# Mutating a minibinder against a Puccinia hydrophobin

The target was a hydrophobin from the wheat stem rust fungus, Puccinia graminis f. sp. tritici.

Target sequence: MKLSTTSFGIPMVILLFQLQASQVASFGCVNAGQDFPYPHCASKVRQESYSDGERIDVVDLIAAPWNGDFHYCDKDPFKTEACCKTDNPEFSVTKLILPDICHRPDGTRLLLN

Starting 66-residue minibinder: QSKYIEERIKALIKRVEESESVSEATKRILVGFLKELLKKLKKKSVSESYAEIALEAAQKVYEESQ

The two are predicted to dock like this:
Amino acid sequence: MKLSTTSFGIPMVILLFQLQASQVASFGCVNAGQDFPYPHCASKVRQESYSDGERIDVVDLIAAPWNGDFHYCDKDPFKTEACCKTDNPEFSVTKLILPDICHRPDGTRLLLN
Amino acid sequence: QSKYIEERIKALIKRVEESESVSEATKRILVGFLKELLKKLKKKSVSESYAEIALEAAQKVYEESQ
């Protein structure tokens, strides 16, 4: 058995694993629809009290960070990939309105539970 | 122009509140959101461009809810 063969196999497997791990949350908005070009990361649904005392399901959005090649959403609570109509770097909308402001990267409406 | 967008937000609030075909749960959500949007726009804590996008999305939800 050749030690050189083992050496090639081990480094190549490590590189492939690292590349796969680095791309776990990557996305873009090319397929989200013409009106939804701006990559964002959406939070889990939370409750907010509006000025009239009504408690409403709200979703927060932040501009999706860029790693030099792709946008990604890997920081809690902003784990959901979104493509939005606005380039605003931070905003919040009701869960009810969200699907008309943001799509999933595949072009479907962004519906959250 | 923020005054024009503010007038459109107020008009949509009134249409939603007066609707007989939109559920009470949907009315509360839409009116609450629009009132908060109007407040933020008057305080200039959101841009006019965002407010217009948000207003148009709320209008679409209202139309689909009837």
């Amino acid at each position: 058995m050749k030690l050189s063969t083992t050496s090639f196999g081990i480094p190549m497997v490590i590189l492939l694993f690292q590349l796969q791990a680095s791309q776990v949350a990557s996305f873009g908005c090319v397929n989200a629809g013409q009106d939804f070009p701006y990559p964002h990361c959406a939070s889990k649904v939370r409750q907010e009290s509006y000025s009239d005392g009504e408690r409403i399901d709200v979703v927060d959005l932040i501009a999706a960070p860029w790693n030099g090649d792709f946008h990604y959403c890997d920081k809690d609570p902003f784990k959901t990939e979104a493509c939005c109509k606005t380039d605003n770097p931070e905003f919040s909308v009701t869960k009810l309105i969200l699907p008309d402001i943001c799509h999933r990267p595949d072009g479907t409406r962004l519906l959250l539970n | 122009q923020s005054k024009y967008i503010e007038e459109r937000i107020k008009a949509l609030i009134k249409r939603v509140e007066e609707s007989e075909s939109v559920s009470e749960a949907t009315k509360r959500i839409l009116v609450g959101f629009l009132k908060e949007l109007l407040k933020k726009l008057k305080k200039k804590s959101v841009s006019e461009s965002y407010a217009e996008i948000a207003l148009e999305a709320a209008q679409k939800v209202y139309e689909e809810s009837q």

The site comprised target strand residues Y50, E54, I56, F91, V93 and T94, loop residues K85, T86, N88, L96, I97 and R109, and helical residues D100 and I101. The binder faced it with helices 2 and 3. Below, residues belong to the binder unless assigned to the target. All structures and binding effects were model predictions, and experiments might show otherwise.

## 1. L30R, K39R, I53Q, V61L

L30 and V61 lay against target L96 and I97, I53 met target K85 and T86, and K39 grazed target S51. The variant ranked far worse, with no reliable pose. A charge beside hydrophobic residues may have been costly, though no mutation was isolated.

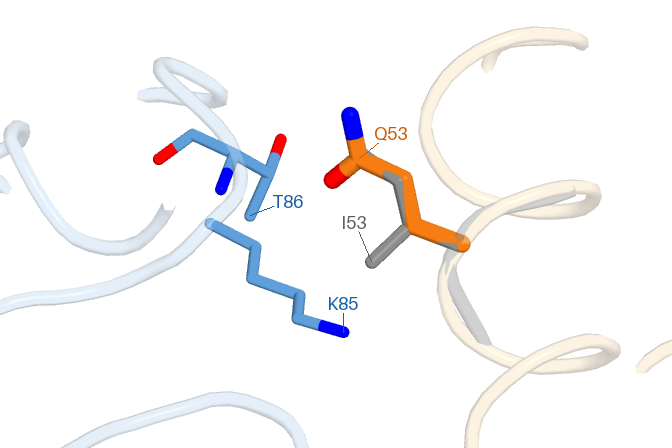
I53Q overlaid on the earlier pose near target K85 and T86, with the old side chain gray, the new one orange and target residues blue. Here and below, any dashes link polar atoms that lie close in one sampled model; the text follows the consensus of the predictions, so the two can differ.

## 2. I53K, K60R

I53 touched target K85 and T86, while K60 formed a salt bridge with target D100, near target R109. Predicted affinity decreased sharply, and the binder could not be placed confidently. Lysine at 53 may have been repelled by target K85.

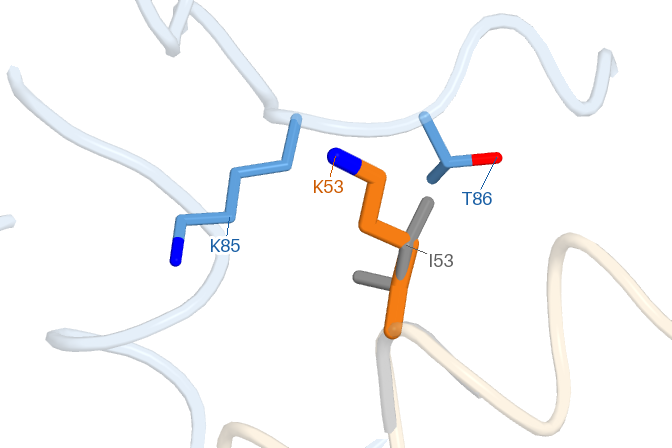
I53K overlaid on the earlier pose beside target K85 and T86.

## 3. T26Y, L30M, G32T, V61L

T26 brushed target L96, G32 skimmed target Y50 and D52, and L30 and V61 shared target L96 and I97. Binding was predicted to be much worse. Y26 reached target L96 and T32 target Y50 and I56, but M30 kept only target I97 and L61 only target L96. A57's contact and K60's salt bridge with target D100 disappeared, suggesting that added bulk shifted helix 3.

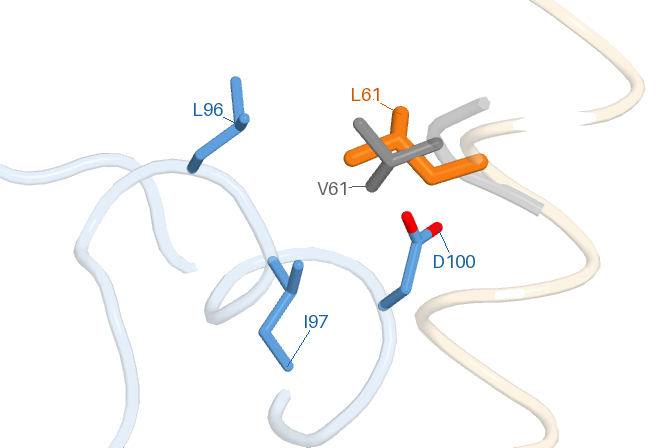
V61L with target L96, I97 and D100.

## 4. E36I, Y50R, A58K, E64K

Binder Y50 rested on target F91 and hydrogen-bonded to the backbone of target S92. E36 touched target Y50, A58 grazed target I97, and E64 sat near like-charged target D100. The mutations were predicted to be very harmful, leaving the pose uncertain. Losing the ring at 50 was one possible cause.

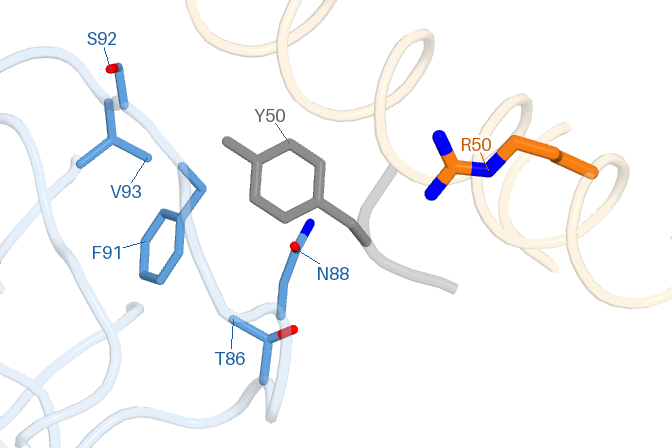
Y50R overlaid on the earlier pose near target F91 and S92.

## 5. E18K, G32N, E36L, S49E

G32 and E36 bordered target Y50, while E18 and S49 had no lasting target contact. This variant ranked far worse. N32 met target Y50 and I56 and hydrogen-bonded to target E54, and L36 stayed on target Y50. I29 lost target I56, but the contacts hardly explained so large a drop.

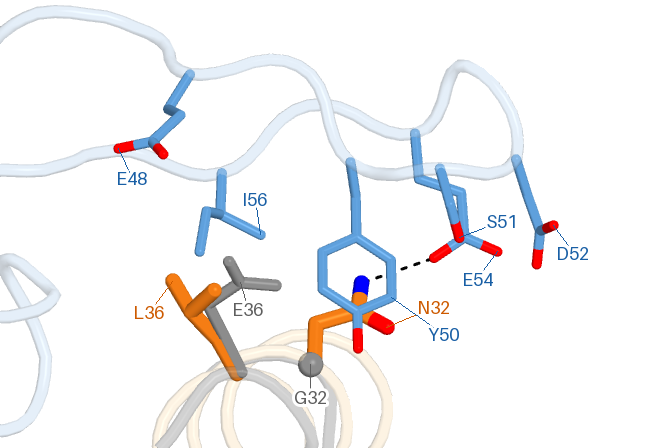
G32N and E36L near target Y50, E54 and I56.

## 6. R28W, L30P, F33M, I53L

R28 formed a salt bridge with target E54, and F33 covered target V93, T94 and I97. L30 met target L96 and I97, and I53 target K85 and T86. The set was predicted to destabilize the complex severely, and no dependable pose emerged. Proline may have disrupted helix 2, compounding the loss of the bridge and ring.

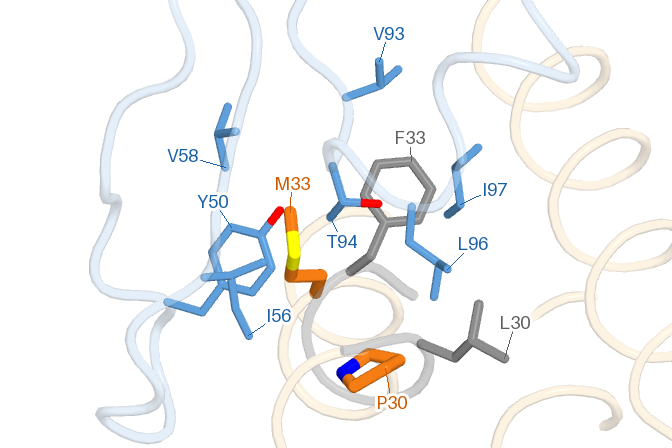
F33M and L30P overlaid on the earlier pose near target V93, T94, L96 and I97.

## 7. T26Y, E36S, A58G, E64K

T26 and A58 lightly touched target L96 and I97, respectively. E36 leaned on target Y50, and E64 neighbored target D100. Predicted affinity decreased greatly. Y26 contacted target L96 as L30 lost it, and S36 left the interface. K64 bridged to target D100 but approached positive target R109, while K60 lost its own bridge. The new ion pair apparently just replaced an existing one.

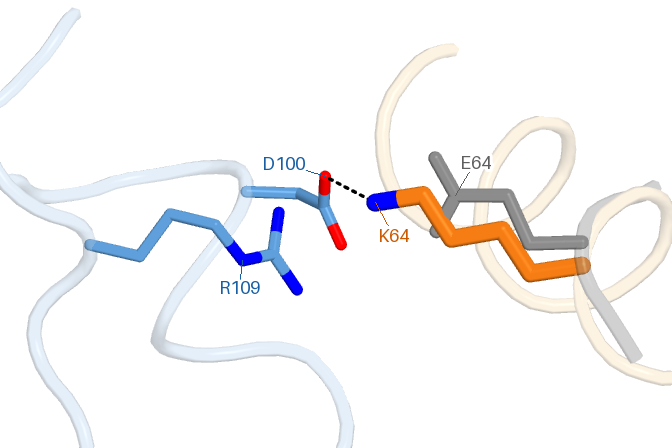
E64K with target D100 and R109.

## 8. E36Y, K39Q, Y50L, A58I

E36 contacted target Y50, and binder Y50 engaged target F91 and S92. K39 and A58 grazed target S51 and I97, respectively. The variant was predicted to bind far worse, and its placement was unreliable. Ring loss at 50 or crowding at 58 could have contributed.

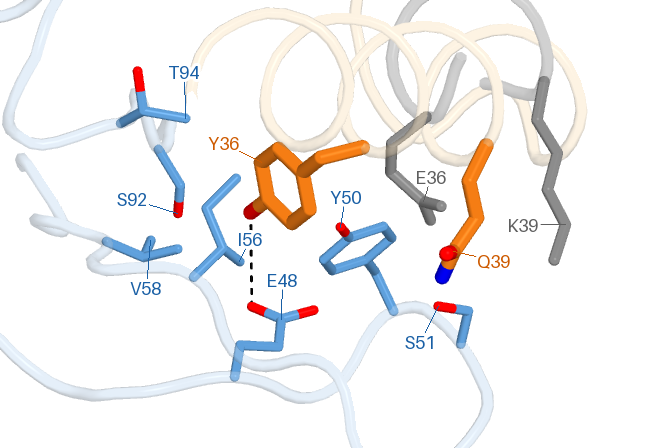
E36Y and K39Q near target Y50 and S51.

## 9. T26S, R28E, I29M, A57P

T26 skimmed target L96, R28 paired with target E54, and I29 nestled among target I56, T94 and L96. A57 faced target D100 and I101. The result ranked far worse, without a credible pose. Glutamate probably repelled target E54, and proline may have distorted helix 3.

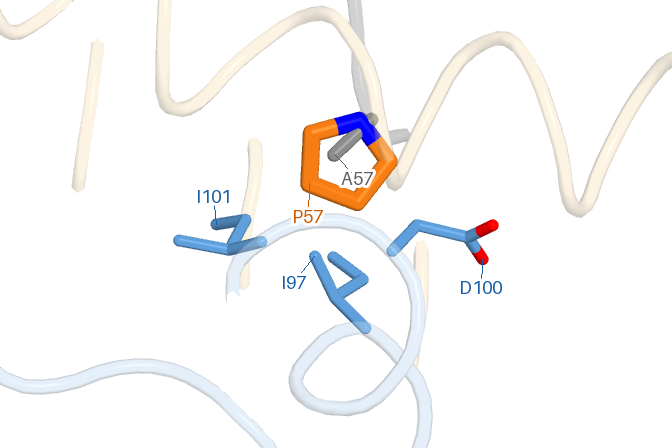
A57P overlaid on the earlier pose near target I97, D100 and I101.

## 10. R28H, K39Y, I53A, E64D

R28 bridged to target E54, and I53 lay on target K85 and T86. K39 brushed target S51, and E64 was close to target D100. These changes were predicted to be strongly harmful, and no pose was trustworthy. Histidine is mostly uncharged and alanine is short, so both pairing and packing may have suffered.

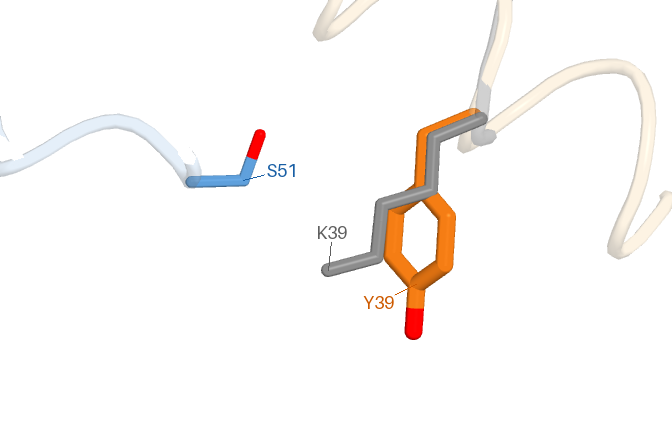
K39Y overlaid on the earlier pose beside target S51.

## 11. G32W, Y50K

G32 lay just within reach of target Y50 and D52, while binder Y50 touched target F91 and S92. Predicted affinity decreased steeply, leaving the binding arrangement unresolved. Tryptophan may have been too large, or lysine a poor partner for target F91.

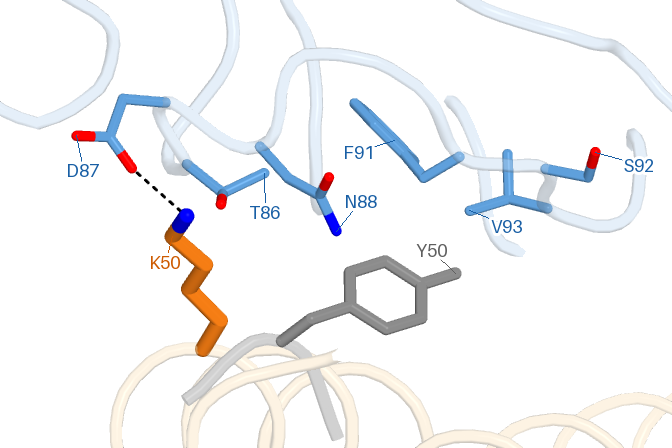
Y50K near target T86, F91 and S92.

## 12. G32L, K42E, S49K, Y50F

G32 skirted target Y50 and D52, and binder Y50 met target F91 and S92. K42 and S49 made no steady contact. Together the mutations were predicted to be harmless, ranking about level, and were not kept. L32 reached target Y50, E54 and I56, and F50 touched target T86 and F91. That packing may have offset losing the hydrogen bond to target S92 and K60's salt bridge.

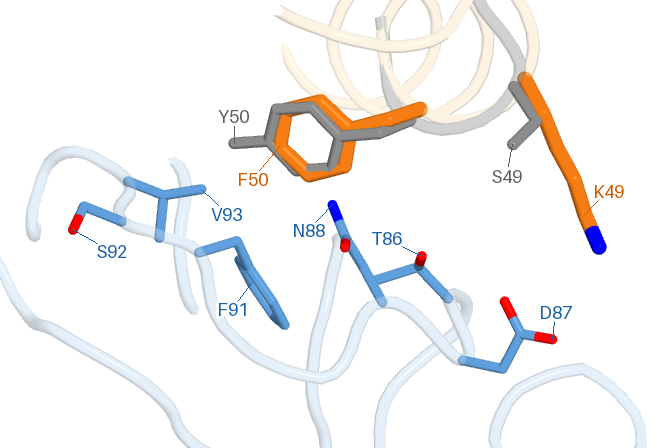
Y50F and S49K near target T86, N88 and F91.

## 13. S21K, I29V

Loop residue S21 was off the interface, whereas I29 contacted target I56, T94 and L96. The ranking was essentially unchanged, and the start remained the best design so far. V29 retained the same partners, suggesting that a smaller branched hydrophobe sufficed.

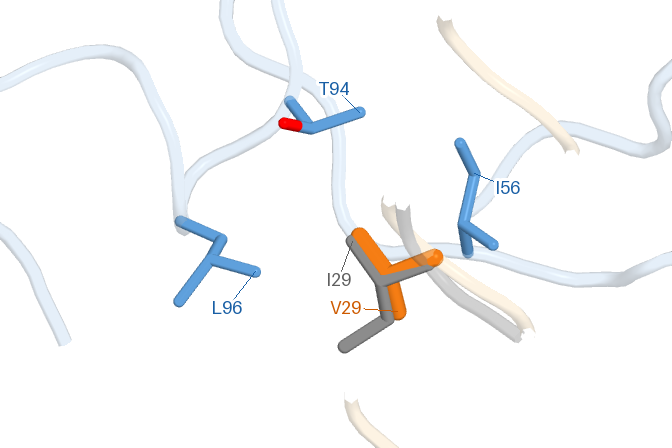
I29V with target I56, T94 and L96.

## 14. Q1N, T26I

Q1 had no persistent contact, and T26 only grazed target L96. Predicted affinity hardly moved, and neither mutation was kept. I26 also just brushed target L96, so its greater hydrophobicity probably went unused.

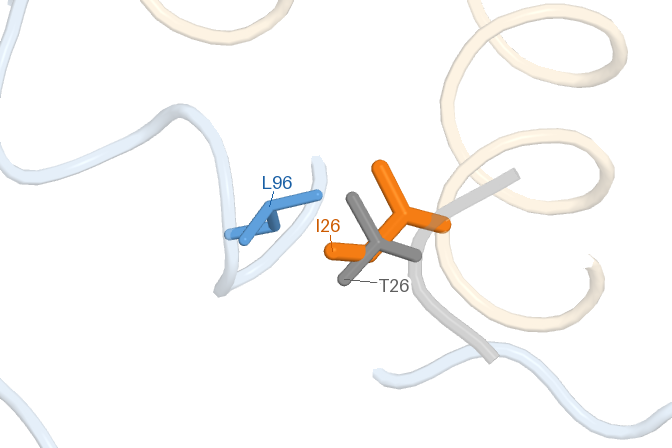
T26I beside target L96.

## 15. I29N, G32V, F33L, K39Y

I29 touched target I56, T94 and L96, and F33 target V93, T94 and I97. G32 and K39 were marginal neighbors of target Y50 and S51, respectively. The variant ranked far worse. N29 hydrogen-bonded to target T94 but lost target I56, and L33 lost target V93. V32 touched target Y50 as E36 left it, and Y39 had no steady partner. The new hydrogen bond seemingly could not repay thinner hydrophobic coverage.

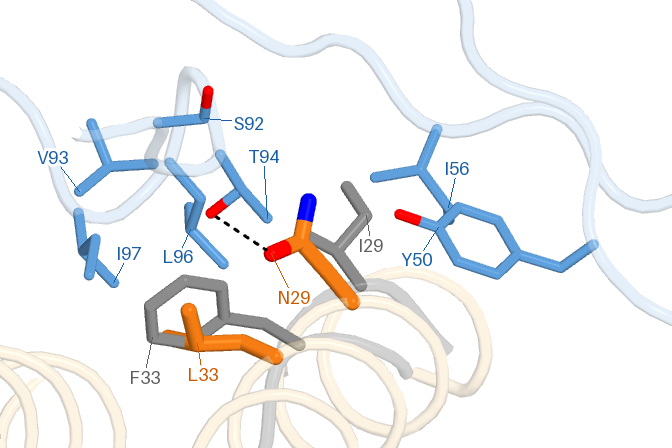
I29N and F33L near target I56, V93, T94 and L96.

## 16. I29V, G32L, K42E, Y50F

I29 sat among target I56, T94 and L96, and G32 skimmed target Y50 and D52. Binder Y50 engaged target F91 and S92, while K42 was off the interface. This combination was predicted to bind better and became the best design so far.

V29 held target T94 and L96, L32 met target Y50 and E54, and F50 touched target T86 and F91. Each mutation had appeared in neutral variant 12 or 13, so the benefit seemed to depend on the combination. Unlike in variant 12, K60's salt bridge survived.

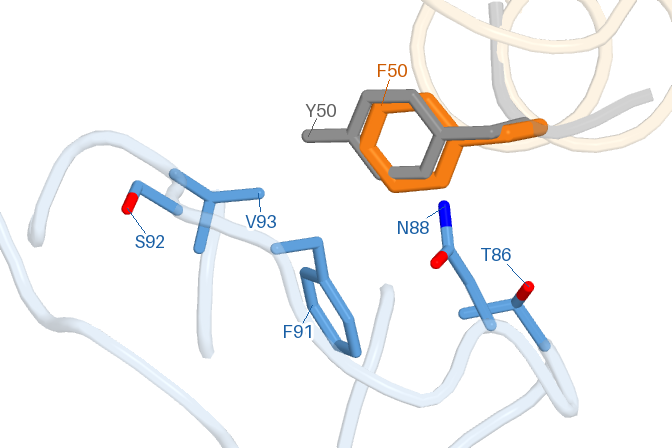
Y50F near target T86, N88 and F91.

## 17. S49K, A54M

In the new best design so far, S49 had no stable contact and A54 only just reached target I97 and I101. The pair was predicted to stabilize the complex and was carried forward. M54 extended to target F91, V93 and I101, F50 gained target N88, and K49 remained off the interface. Methionine filling hydrophobic space was the likelier explanation, although it was not tested alone.

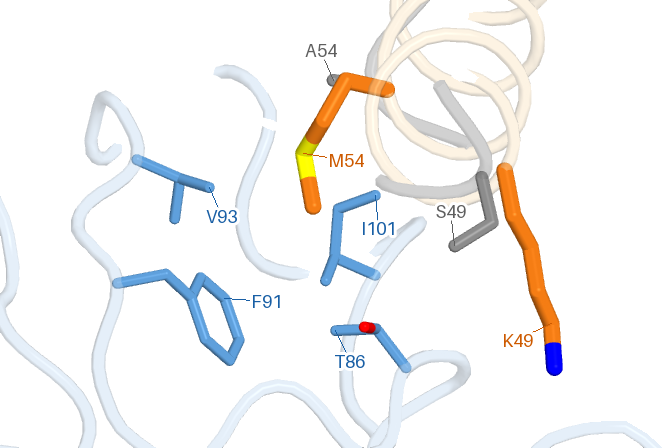
A54M and S49K near target F91, V93 and I101.

## 18. L30R, F33Q, F50L, E64S

L30 touched target L96, F33 target V93, T94 and I97, and F50 target T86, N88 and F91. E64 lay near target D100. The variant ranked worse than variant 17. R30 kept target L96, but Q33 traded target V93 and I97 for target I56, and L50 lost target N88. V29 lost target T94 and L96, and M54 target F91. Poorer packing probably outweighed any relief from removing the charge at 64.

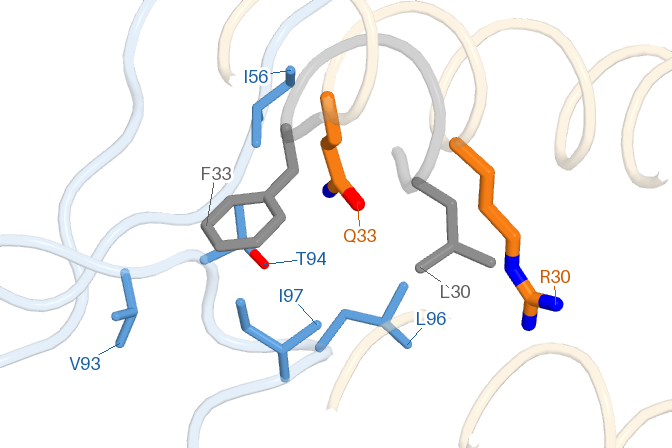
F33Q and L30R near target V93, T94, L96 and I97.

## 19. R28H, F50Q

R28 formed its salt bridge with target E54, and F50 rested against target T86, N88 and F91. Binding was predicted to be far worse. H28 kept a hydrogen bond to target E54 without the ion pair, and Q50 merely brushed the ring's former partners. Either weakening could have contributed.

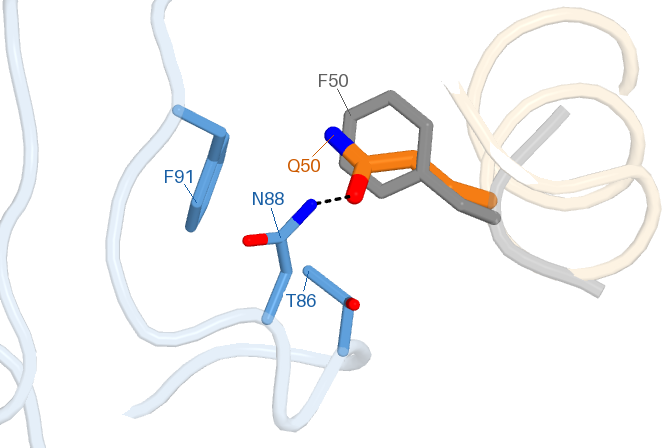
F50Q with target T86, N88 and F91.

## Final design and the target's preferences

Variant 17 was the overall best, ranking better than the start with a confidently predicted interface. It carried I29V, G32L, K42E, S49K, Y50F and A54M.

Final sequence: QSKYIEERIKALIKRVEESESVSEATKRVLVLFLKELLKKLEKKSVSEKFAEIMLEAAQKVYEESQ

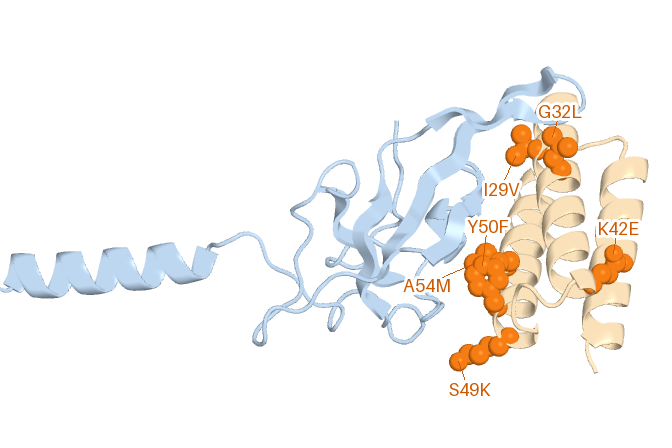
The final complex, with the target pale blue, the binder pale orange and side chains that differ from the start as orange spheres.

The predictions favored a hydrophobic center. On helix 2, this meant valine or isoleucine at 29 for target I56, T94 and L96, leucine at 30 for target L96, leucine at 32 for target Y50 and I56, and phenylalanine at 33 for target V93, T94 and I97. On helix 3, it meant an aromatic ring at 50 for target F91, isoleucine at 53 for target K85 and T86, methionine at 54 for target F91, V93 and I101, and compact A57 and V61. At the edges, the predictions favored R28 paired with target E54, K60 with target D100, and E36 against target Y50.

Because mutations always came in groups, individual effects remained inferences. The predictions argued against polar or charged replacements in the center, prolines in the helices, losing the ring at 33 or 50, and replacing R28 or I53.